Q: What surface of the target does this minibinder cover? The target is a CpsD/CapB family tyrosine-protein kinase from Fictibacillus.

Target: MLNKKRKNTVNQKRNLVAFSHPHSVASEQYRTIRTNIHFLTKENRKKVFVVTSPGKGEGKSTTAANLAVSIAQHKEKVLLIDANLRDPSLHVIFKMNNEDGLSTILNGSSPTSKSVQSTEIGRLDVVTSGPLPLSSAELLSSNFLKDFLYSMYDKYDVILVDTPPVLDITDTQLIAEHSDGIILVMRRGVTKKAKVHETQSVLELSKAPILGAVVNR

Starting binder: MSRAFISIMSDGEASFQLSRGSFNVLFNFVVDLADGKDPDILNYPDEAGKLTREEIEELIENLEELLETSVRSEEAKEAVRENIEVLREMLE

This is the structural model for those sequences.
Amino acid sequence: MLNKKRKNTVNQKRNLVAFSHPHSVASEQYRTIRTNIHFLTKENRKKVFVVTSPGKGEGKSTTAANLAVSIAQHKEKVLLIDANLRDPSLHVIFKMNNEDGLSTILNGSSPTSKSVQSTEIGRLDVVTSGPLPLSSAELLSSNFLKDFLYSMYDKYDVILVDTPPVLDITDTQLIAEHSDGIILVMRRGVTKKAKVHETQSVLELSKAPILGAVVNR
Amino acid sequence: MSRAFISIMSDGEASFQLSRGSFNVLFNFVVDLADGKDPDILNYPDEAGKLTREEIEELIENLEELLETSVRSEEAKEAVRENIEVLREMLE
């Protein structure tokens, strides 16, 4: 019992450092990334960004979550979407229900209003993955994804879409076609150059440019 | 004017906003450094051969900042310095 509570507290602090430790070095770094994204949104009219990585274990979902928090703390309205439908994490990170989410929006079984959840961090809303779909690629290939993103467009200043690793499954390519660009998360000492090159080749097919790169440790 | 960015969180302190052309070059440079490989700016062929004078100047400034903030080993510092010299020669 005690070890479970302690472990959960530690995980929350490590996952949402921009919220729990706003004066930390890590939080300052997320604010710098936010500034770069703000420039893209204001100067280049870009709003919808895919957050992805070449492979697993590179920190993409944590980066997406902390970046969303940092943007929201700067008085911008942010929608954070968990499109990692087969290995979702945002419902764990934000401690929220996952009965309605992206998969139920895209298959038509729930209205969008039930799936967009407010957080305790003002101006940040989350759409979790929803229940595991039979085929993530078929859902993400549908016009419903485009229609959903379009319906959210004017309600938010920034939309961040957390997607599976590029080299694991094709889902990121399908989502990126409806985005303004990609933020590629890499981890020093983990991400290999060959994997980054392979990732660039795969993403080139989606026509969405890599607009940013984040090198984690 | 399409822009892109690179942020290096693991070494803490470098963040670059870049033109589209210089982004591809600096991206490959940073990836090589992060993988422990020697960067070679002439081996990024579509980027280096098509850079404007302004983009070359931007890259030099970015590599000088990277050298001062994010590169720790003397071997990596020397690799960065060598590539700065390559870029300076391209301006001549």
């Amino acid at each position: 019992m005690l070890n479970k509570k302690r472990k959960n507290t530690v995980n929350q602090k490590r996952n949402l450092v921009a919220f729990s430790h706003p004066h930390s070095v890590a939080s300052e770094q997320y604010r710098t990334i936010r500034t770069n994204i703000h420039f893209l949104t204001k100067e280049n009219r870009k709003k919808v960004f895919v957050v992805t990585s070449p492979g697993k274990g590179e920190g993409k979902s944590t980066t997406a979550a902390n970046l969303a928090v940092s943007i929201a703390q700067h008085k911008e309205k942010v929608l954070l979407i968990d499109a990692n439908l087969r290995d979702p994490s945002l419902h764990v990170i934000f401690k929220m229900n996952n009965e309605d989410g992206l998969s139920t929006i895209l298959n038509g079984s729930s209205p969008t209003s039930k799936s967009v959840q407010s957080t305790e961090i003002g101006r940040l809303d989350v759409v979790t993955s929803g229940p595991l779909p039979l085929s993530s690629a078929e859902l993400l290939s549908s016009n419903f994804l485009k229609d959903f993103l379009y319906s959210m467009y004017d309600k938010y200043d920034v939309i961040l879409v957390d997607t599976p690793p590029v080299l694991d499954i094709t889902d990121t390519q399908l989502i990126a076609e409806h985005s303004d660009g990609i933020i590629l998360v890499m981890r020093r000492g983990v991400t290999k150059k060959a994997k980054v090159h392979e990732t660039q080749s795969v993403l080139e097919l989606s026509k969405a440019p890599i607009l940013g790169a984040v090198v984690n440790r | 004017m399409s822009r892109a960015f690179i942020s290096i969180m693991s070494d803490g302190e470098a963040s670059f906003q870049l033109s589209r052309g210089s982004f591809n070059v600096l991206f490959n440079f940073v990836v090589d450094l992060a993988d422990g490989k020697d960067p070679d700016i002439l081996n990024y062929p579509d980027e280096a051969g098509k850079l404007t004078r302004e983009e070359i100047e931007e890259l030099i400034e970015n590599l000088e900042e990277l050298l001062e903030t994010s590169v720790r080993s003397e071997e990596a510092k020397e690799a960065v310095r060598e590539n700065i010299e390559v870029l300076r020669e391209m301006l001549e």

A: It covers an exposed strand edge and the helices flanking it. The binder's first strand pairs with the target backbone at Leu211, Ala213 and Val215, while its first helix lies against target Met186, Lys193 and Val196. All structures here are computed, so every effect on binding is a prediction rather than a measurement.

Q: What does Ala4→Gln do in the binder's first strand?

A: Ala4 rests against target Leu211. With glutamine, predicted binding is much weaker. Gln4 hydrogen-bonds to the backbone of target Ile210, and binder Arg20 loses its own bond there, suggesting that the two compete.

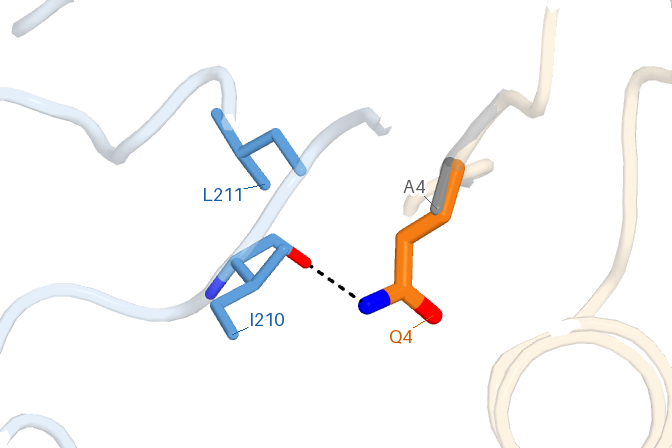
Ala4→Gln, with the old side chain gray, the new one orange, and target Ile210 and Leu211 blue. Here and below, any dashes link polar atoms that lie close in one sampled model; only those that persist from model to model count as bonds in the text.

Q: And Ile6→Met/Ser7→Leu/Arg20→Ala?

A: On the strand, Ile6 grazes target Ala213, and Ser7 touches Ile33 and hydrogen-bonds to Asn36. Arg20, in the first helix, bonds to the target's Ile210 backbone. The modelled interface deteriorates sharply. Leu7 meets target Thr32 and Ile33, but both side-chain hydrogen bonds disappear, and either loss could matter.

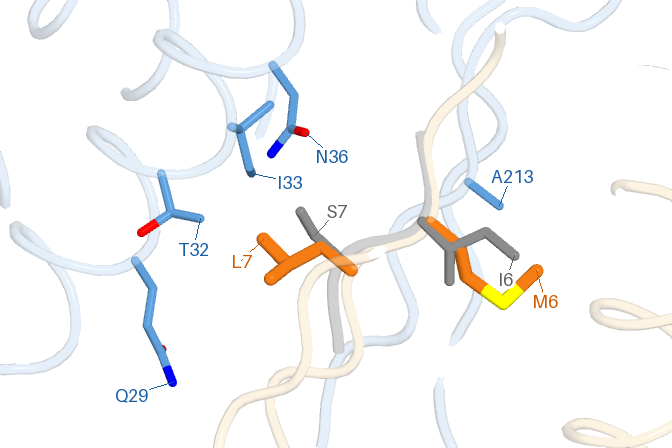
Ser7→Leu and Ile6→Met, with target Thr32, Ile33, Asn36 and Ala213.

Q: What about Lys37→Ile?

A: This loop lysine only brushes target Lys193. The predicted effect is positive, and this becomes the working design. Ile37 packs against Lys193, and binder Ala34 gains a backbone bond to target Gly189. Isoleucine probably suits the lysine's hydrocarbon stem while removing a repulsive charge.

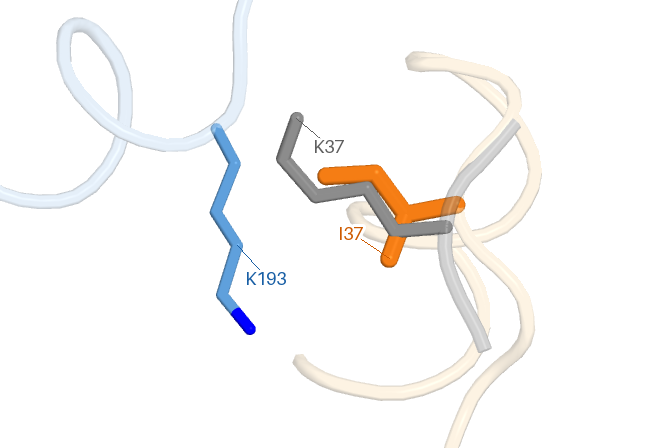
Lys37→Ile beside target Lys193.

Q: How does Phe5→Met/Met9→Ile fare?

A: Phe5 reaches from the strand into a largely hydrophobic target pocket that includes Ile33, Ile37, Leu40, Ile183 and Leu211. Met9, in the following loop, touches target Gln29, Tyr30, Ile33 and Val214. Predicted binding is far weaker. Met5 loses Ile33 and Leu211, and Ile9 loses Tyr30 while adding a backbone bond to target Arg217. Poorer packing at either site may be responsible.

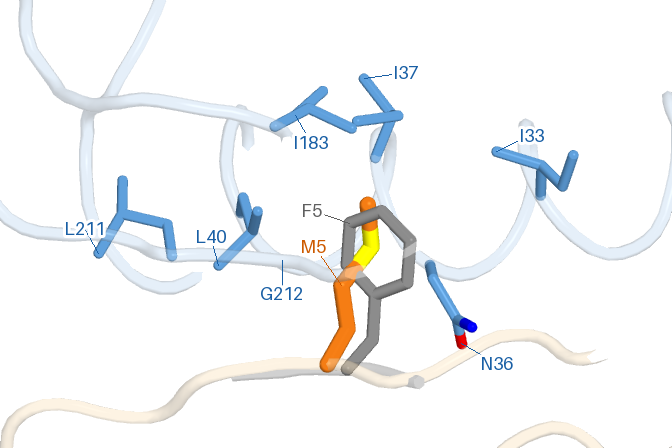
Phe5→Met among target Ile33, Ile37, Leu40, Ile183 and Leu211.

Q: What happens with Phe23→Met?

A: Phe23, in the first helix, leans on target Ile210. The change has a strongly negative predicted effect. Met23 touches target Gly212 instead, and binder Met9, Ala34 and Asp35 lose contacts, so the ring may help seat the whole binder.

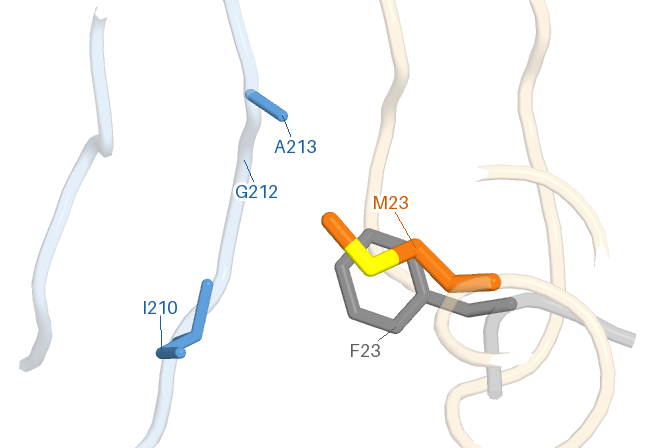
Phe23→Met near target Ile210, Gly212 and Ala213.

Q: And Ser22→Ala/Ser70→Val?

A: Ser22, in the first helix, has no lasting target contact; Ser70, in the third, makes a backbone hydrogen bond to target Arg188. Predicted binding is stronger, and both changes join the working design. Ala22 stays clear of the target and Val70 merely grazes Arg188, so the contacts don't explain the gain.

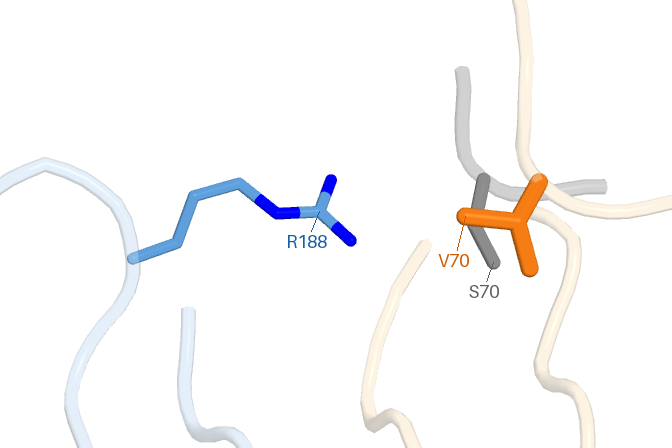
Ser70→Val beside target Arg188.

Q: What does Asn24→Asp do?

A: Asn24 sits in the first helix without engaging the target. Predicted binding is essentially unchanged, and the change is left out. Aspartate finds no partner either.

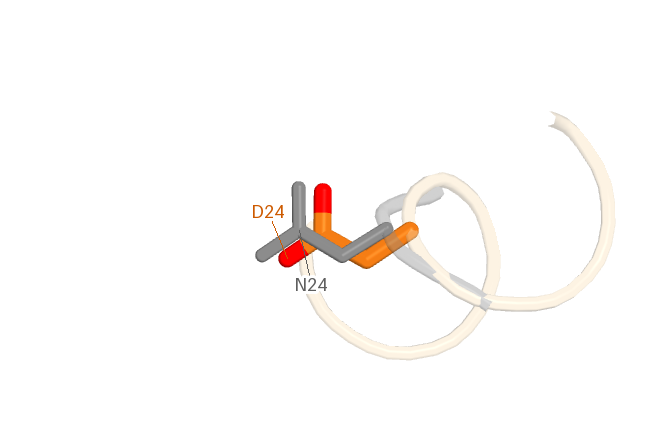
Asn24→Asp, with no target residue near enough to show.

Q: How about Arg3→Leu/Ala4→Pro/Asp32→Lys?

A: Arg3, just before the strand, skims target Leu40, Asn44 and Leu211, and Ala4 touches Leu211. Asp32, in the first helix, forms a salt bridge with target Lys193. The modelled interface deteriorates greatly. Leu3 reaches target Phe39 and Pro4 keeps Leu211, but Lys32 replaces the bridge with like charges. Proline also suits strands poorly, so the cause may be shared.

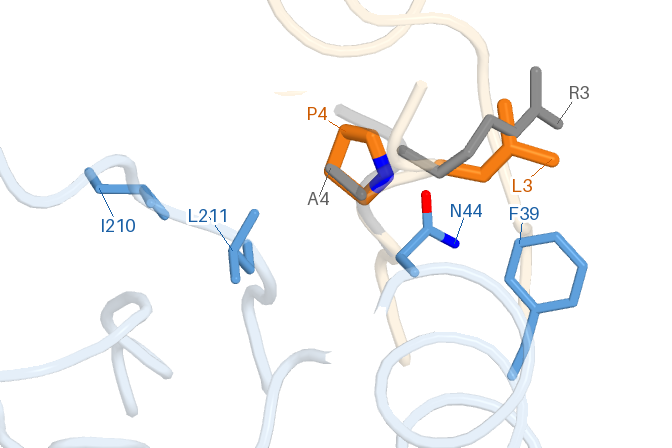
Arg3→Leu and Ala4→Pro, with target Phe39, Asn44, Ile210 and Leu211.

Q: And Arg3→Lys/Asp32→Glu?

A: Again, Arg3 makes only glancing contacts and Asp32 pairs with target Lys193. Predicted binding is weaker. Both replacements preserve those contacts, though binder Glu13 loses its packing against target Thr32. The cause is unclear, but keeping the charges appears insufficient.

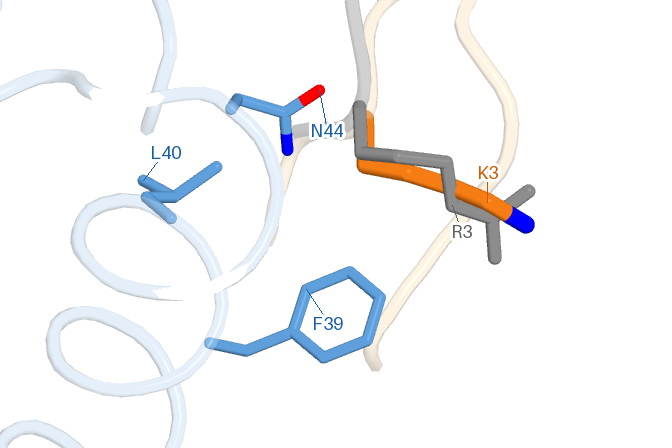
Arg3→Lys near target Phe39, Leu40 and Asn44.

Q: What comes of Arg3→Glu/Phe23→Tyr/Ile37→Thr?

A: Arg3 lies at the rim, while Phe23 and Ile37 rest on target Ile210 and Lys193 respectively. The predicted effect is about neutral, so the working design stands. Tyr23 keeps Ile210, consistent with an aromatic ring fitting here, while Glu3 and Thr37 hardly touch the target. Gains elsewhere, such as binder Phe5 reaching target Val214, may offset losses such as Ser7's bond to target Asn36.

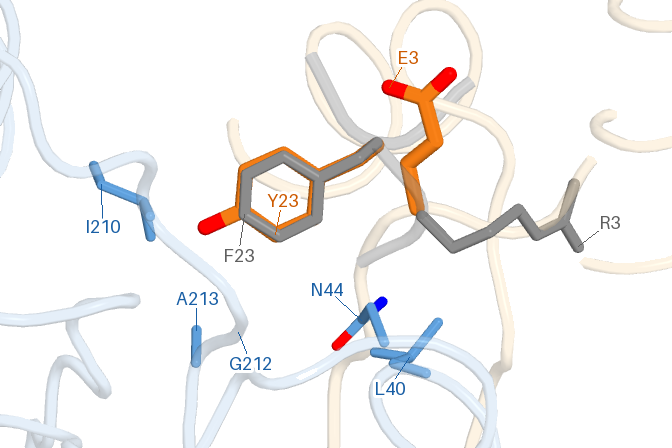
Phe23→Tyr and Arg3→Glu, with target Leu40, Asn44 and Ile210.

Q: What about Ala4→Ile/Phe5→Arg/Asp32→Met?

A: Ala4 touches target Leu211, Phe5 fills the pocket, and Asp32 bridges to target Lys193. Predicted binding is much weaker. The binder cannot be placed reliably, so its new contacts are unknown. A charge aimed into the hydrophobic pocket is a plausible cause, although the other changes may contribute.

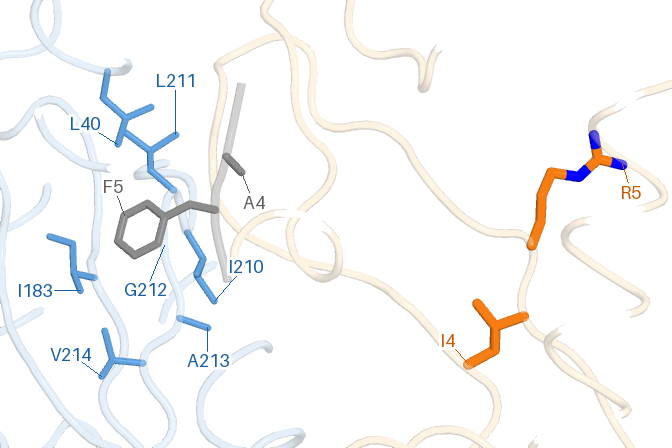
Phe5→Arg and Ala4→Ile laid onto the working design's pose, near target Leu40, Ile183 and Leu211.

Q: And Phe5→Met alone?

A: Phe5 spans the pocket from target Ile33 to Leu40 and Ile183. The predicted effect is strongly negative. Met5 keeps the backbone pairing but loses target Leu40, Ile183 and Leu211. A slim, flexible side chain apparently cannot fill the space as the ring does.

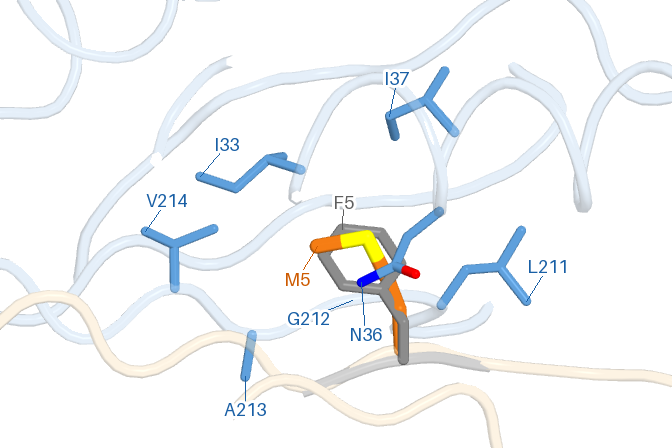
Phe5→Met with target Ile33, Asn36, Ile37 and Leu211.

Q: How does Ala34→Val/Ala48→Leu/Glu55→Asp turn out?

A: Ala34, late in the first helix, shares a backbone bond with target Gly189. Ala48 and Glu55, in the second and third helices, lack steady target partners. The modelled interface improves, and all three changes are carried forward. Val34 trades that bond for packing against target Val215, and binder Tyr44 gains a hydrogen bond to target Lys193. The added hydrophobic contact may help, though Leu48 and Asp55, still off the interface, could act through the fold.

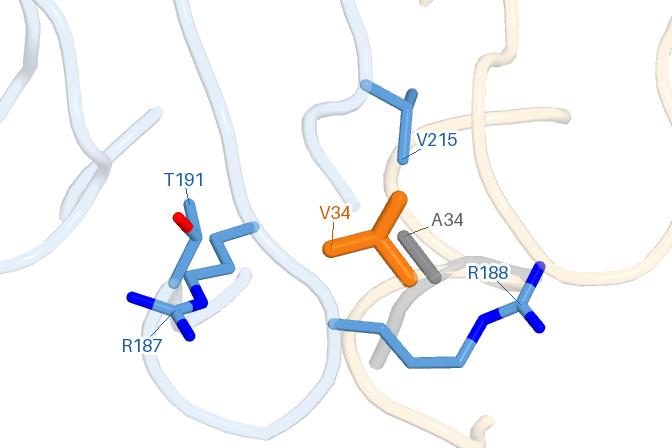
Ala34→Val among target Arg187, Arg188, Thr191 and Val215.

Q: What does Phe5→Ala/Gln17→Phe/Phe27→Lys do?

A: Phe5 occupies the pocket, and Gln17, on the second strand, touches target Phe39. Phe27, in the first helix, covers target Leu184, Val196, Gln200 and Ala213. Binding is predicted to be far weaker. Ala5 packs only against target Asn36, and Lys27 bonds to Gln200 but gives up Leu184 and Ala213. Phe17 adds target Asn36 and Leu40, which probably cannot repay the lost hydrophobic packing.

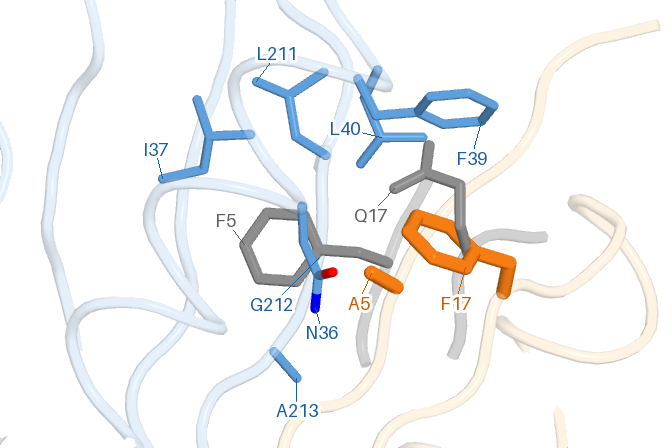
Phe5→Ala and Gln17→Phe, with target Asn36, Ile37, Phe39 and Leu40.

Q: And Asn24→Asp/Leu42→Glu/Ala76→Ser?

A: These lie in the first helix, a loop and the fourth helix, none in steady contact with the target. Predicted binding stays about level, and the changes are not kept. The new residues also stay off the target, and binder Tyr44 loses its bond to target Lys193 at little apparent cost.

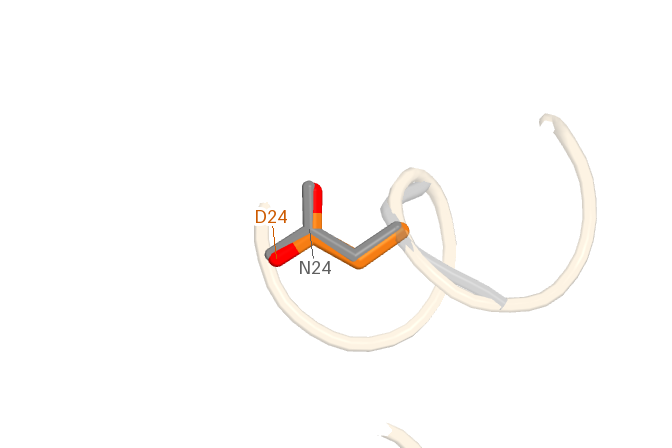
Asn24→Asp, with no target residue within drawing range.

Q: What happens with Asp35→Tyr?

A: At the end of the first helix, Asp35 forms a salt bridge with target Lys192 and hydrogen-bonds to the backbone of Lys193. The modelled interface deteriorates markedly. Tyr35 still touches both lysines but bonds to the backbone of target Thr191 instead, and binder Val31 loses target Met186 and Lys193. A small carboxylate seems to satisfy charge and backbone together, as the bulky ring cannot.

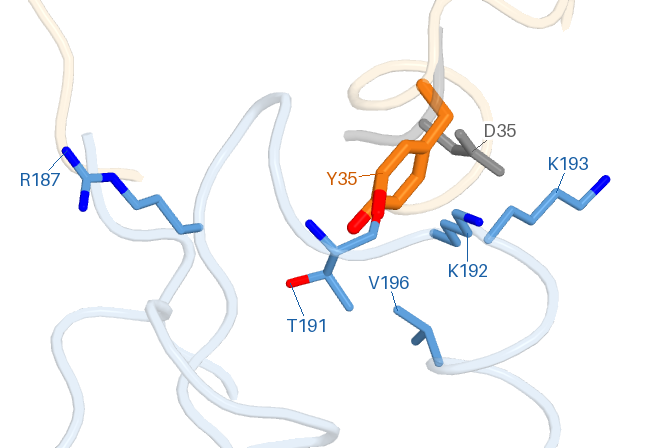
Asp35→Tyr beside target Thr191, Lys192 and Lys193.

Q: How about Gln17→Trp/Tyr44→Leu?

A: Gln17 touches target Phe39, and Tyr44 bonds from its loop to target Lys193. There is little predicted effect, so neither change is adopted. Trp17 adds target Leu40, while Leu44 lets go of the target. The two may cancel, or both may matter little.

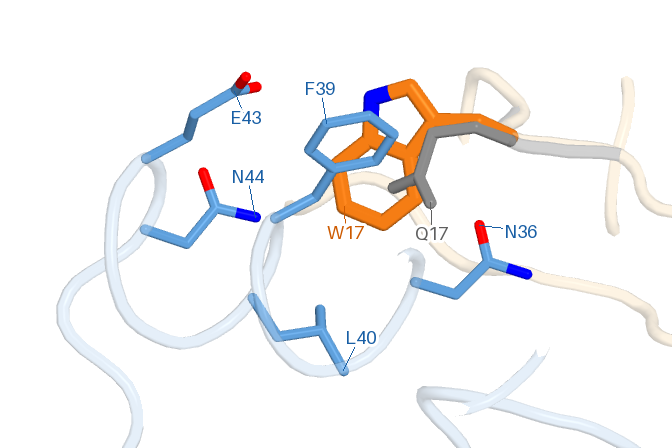
Gln17→Trp near target Asn36, Phe39 and Leu40.

Q: Which design is best overall?

A: The one carrying Ser22→Ala/Ala34→Val/Lys37→Ile/Ala48→Leu/Glu55→Asp/Ser70→Val. Its predicted binding is much stronger than the starting binder's, and its interface is modelled with confidence.

Final binder: MSRAFISIMSDGEASFQLSRGAFNVLFNFVVDLVDGIDPDILNYPDELGKLTREDIEELIENLEELLETVVRSEEAKEAVRENIEVLREMLE

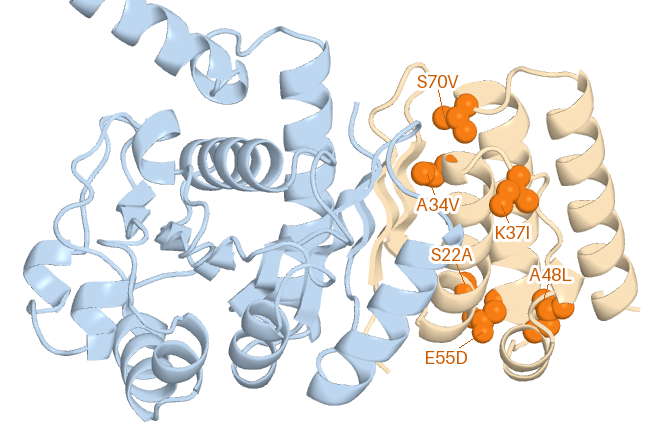
The final complex, with the target pale blue, the binder pale orange, and side chains that differ from the start as orange spheres.

Q: So what does this target want from a binder?

A: The predictions favor a strand paired with target Leu211, Ala213 and Val215, with binder Phe5 filling the adjacent pocket and a small residue at position 4. Along the binder's first helix, they favor an aromatic ring at 23 and aspartates at 32 and 35, facing target Lys193 and Lys192. Isoleucine is preferred to lysine at 37. Binder Ser7, Met9, Arg20, Phe27 and Val34 also look worth keeping, though their support, like Asp32's, comes only from combined changes.

The predictions disfavor a slimmer side chain at binder position 5, glutamine at 4, methionine at 23 and tyrosine at 35. They also suggest keeping charges out of the hydrophobic patches and positive side chains away from target Lys193.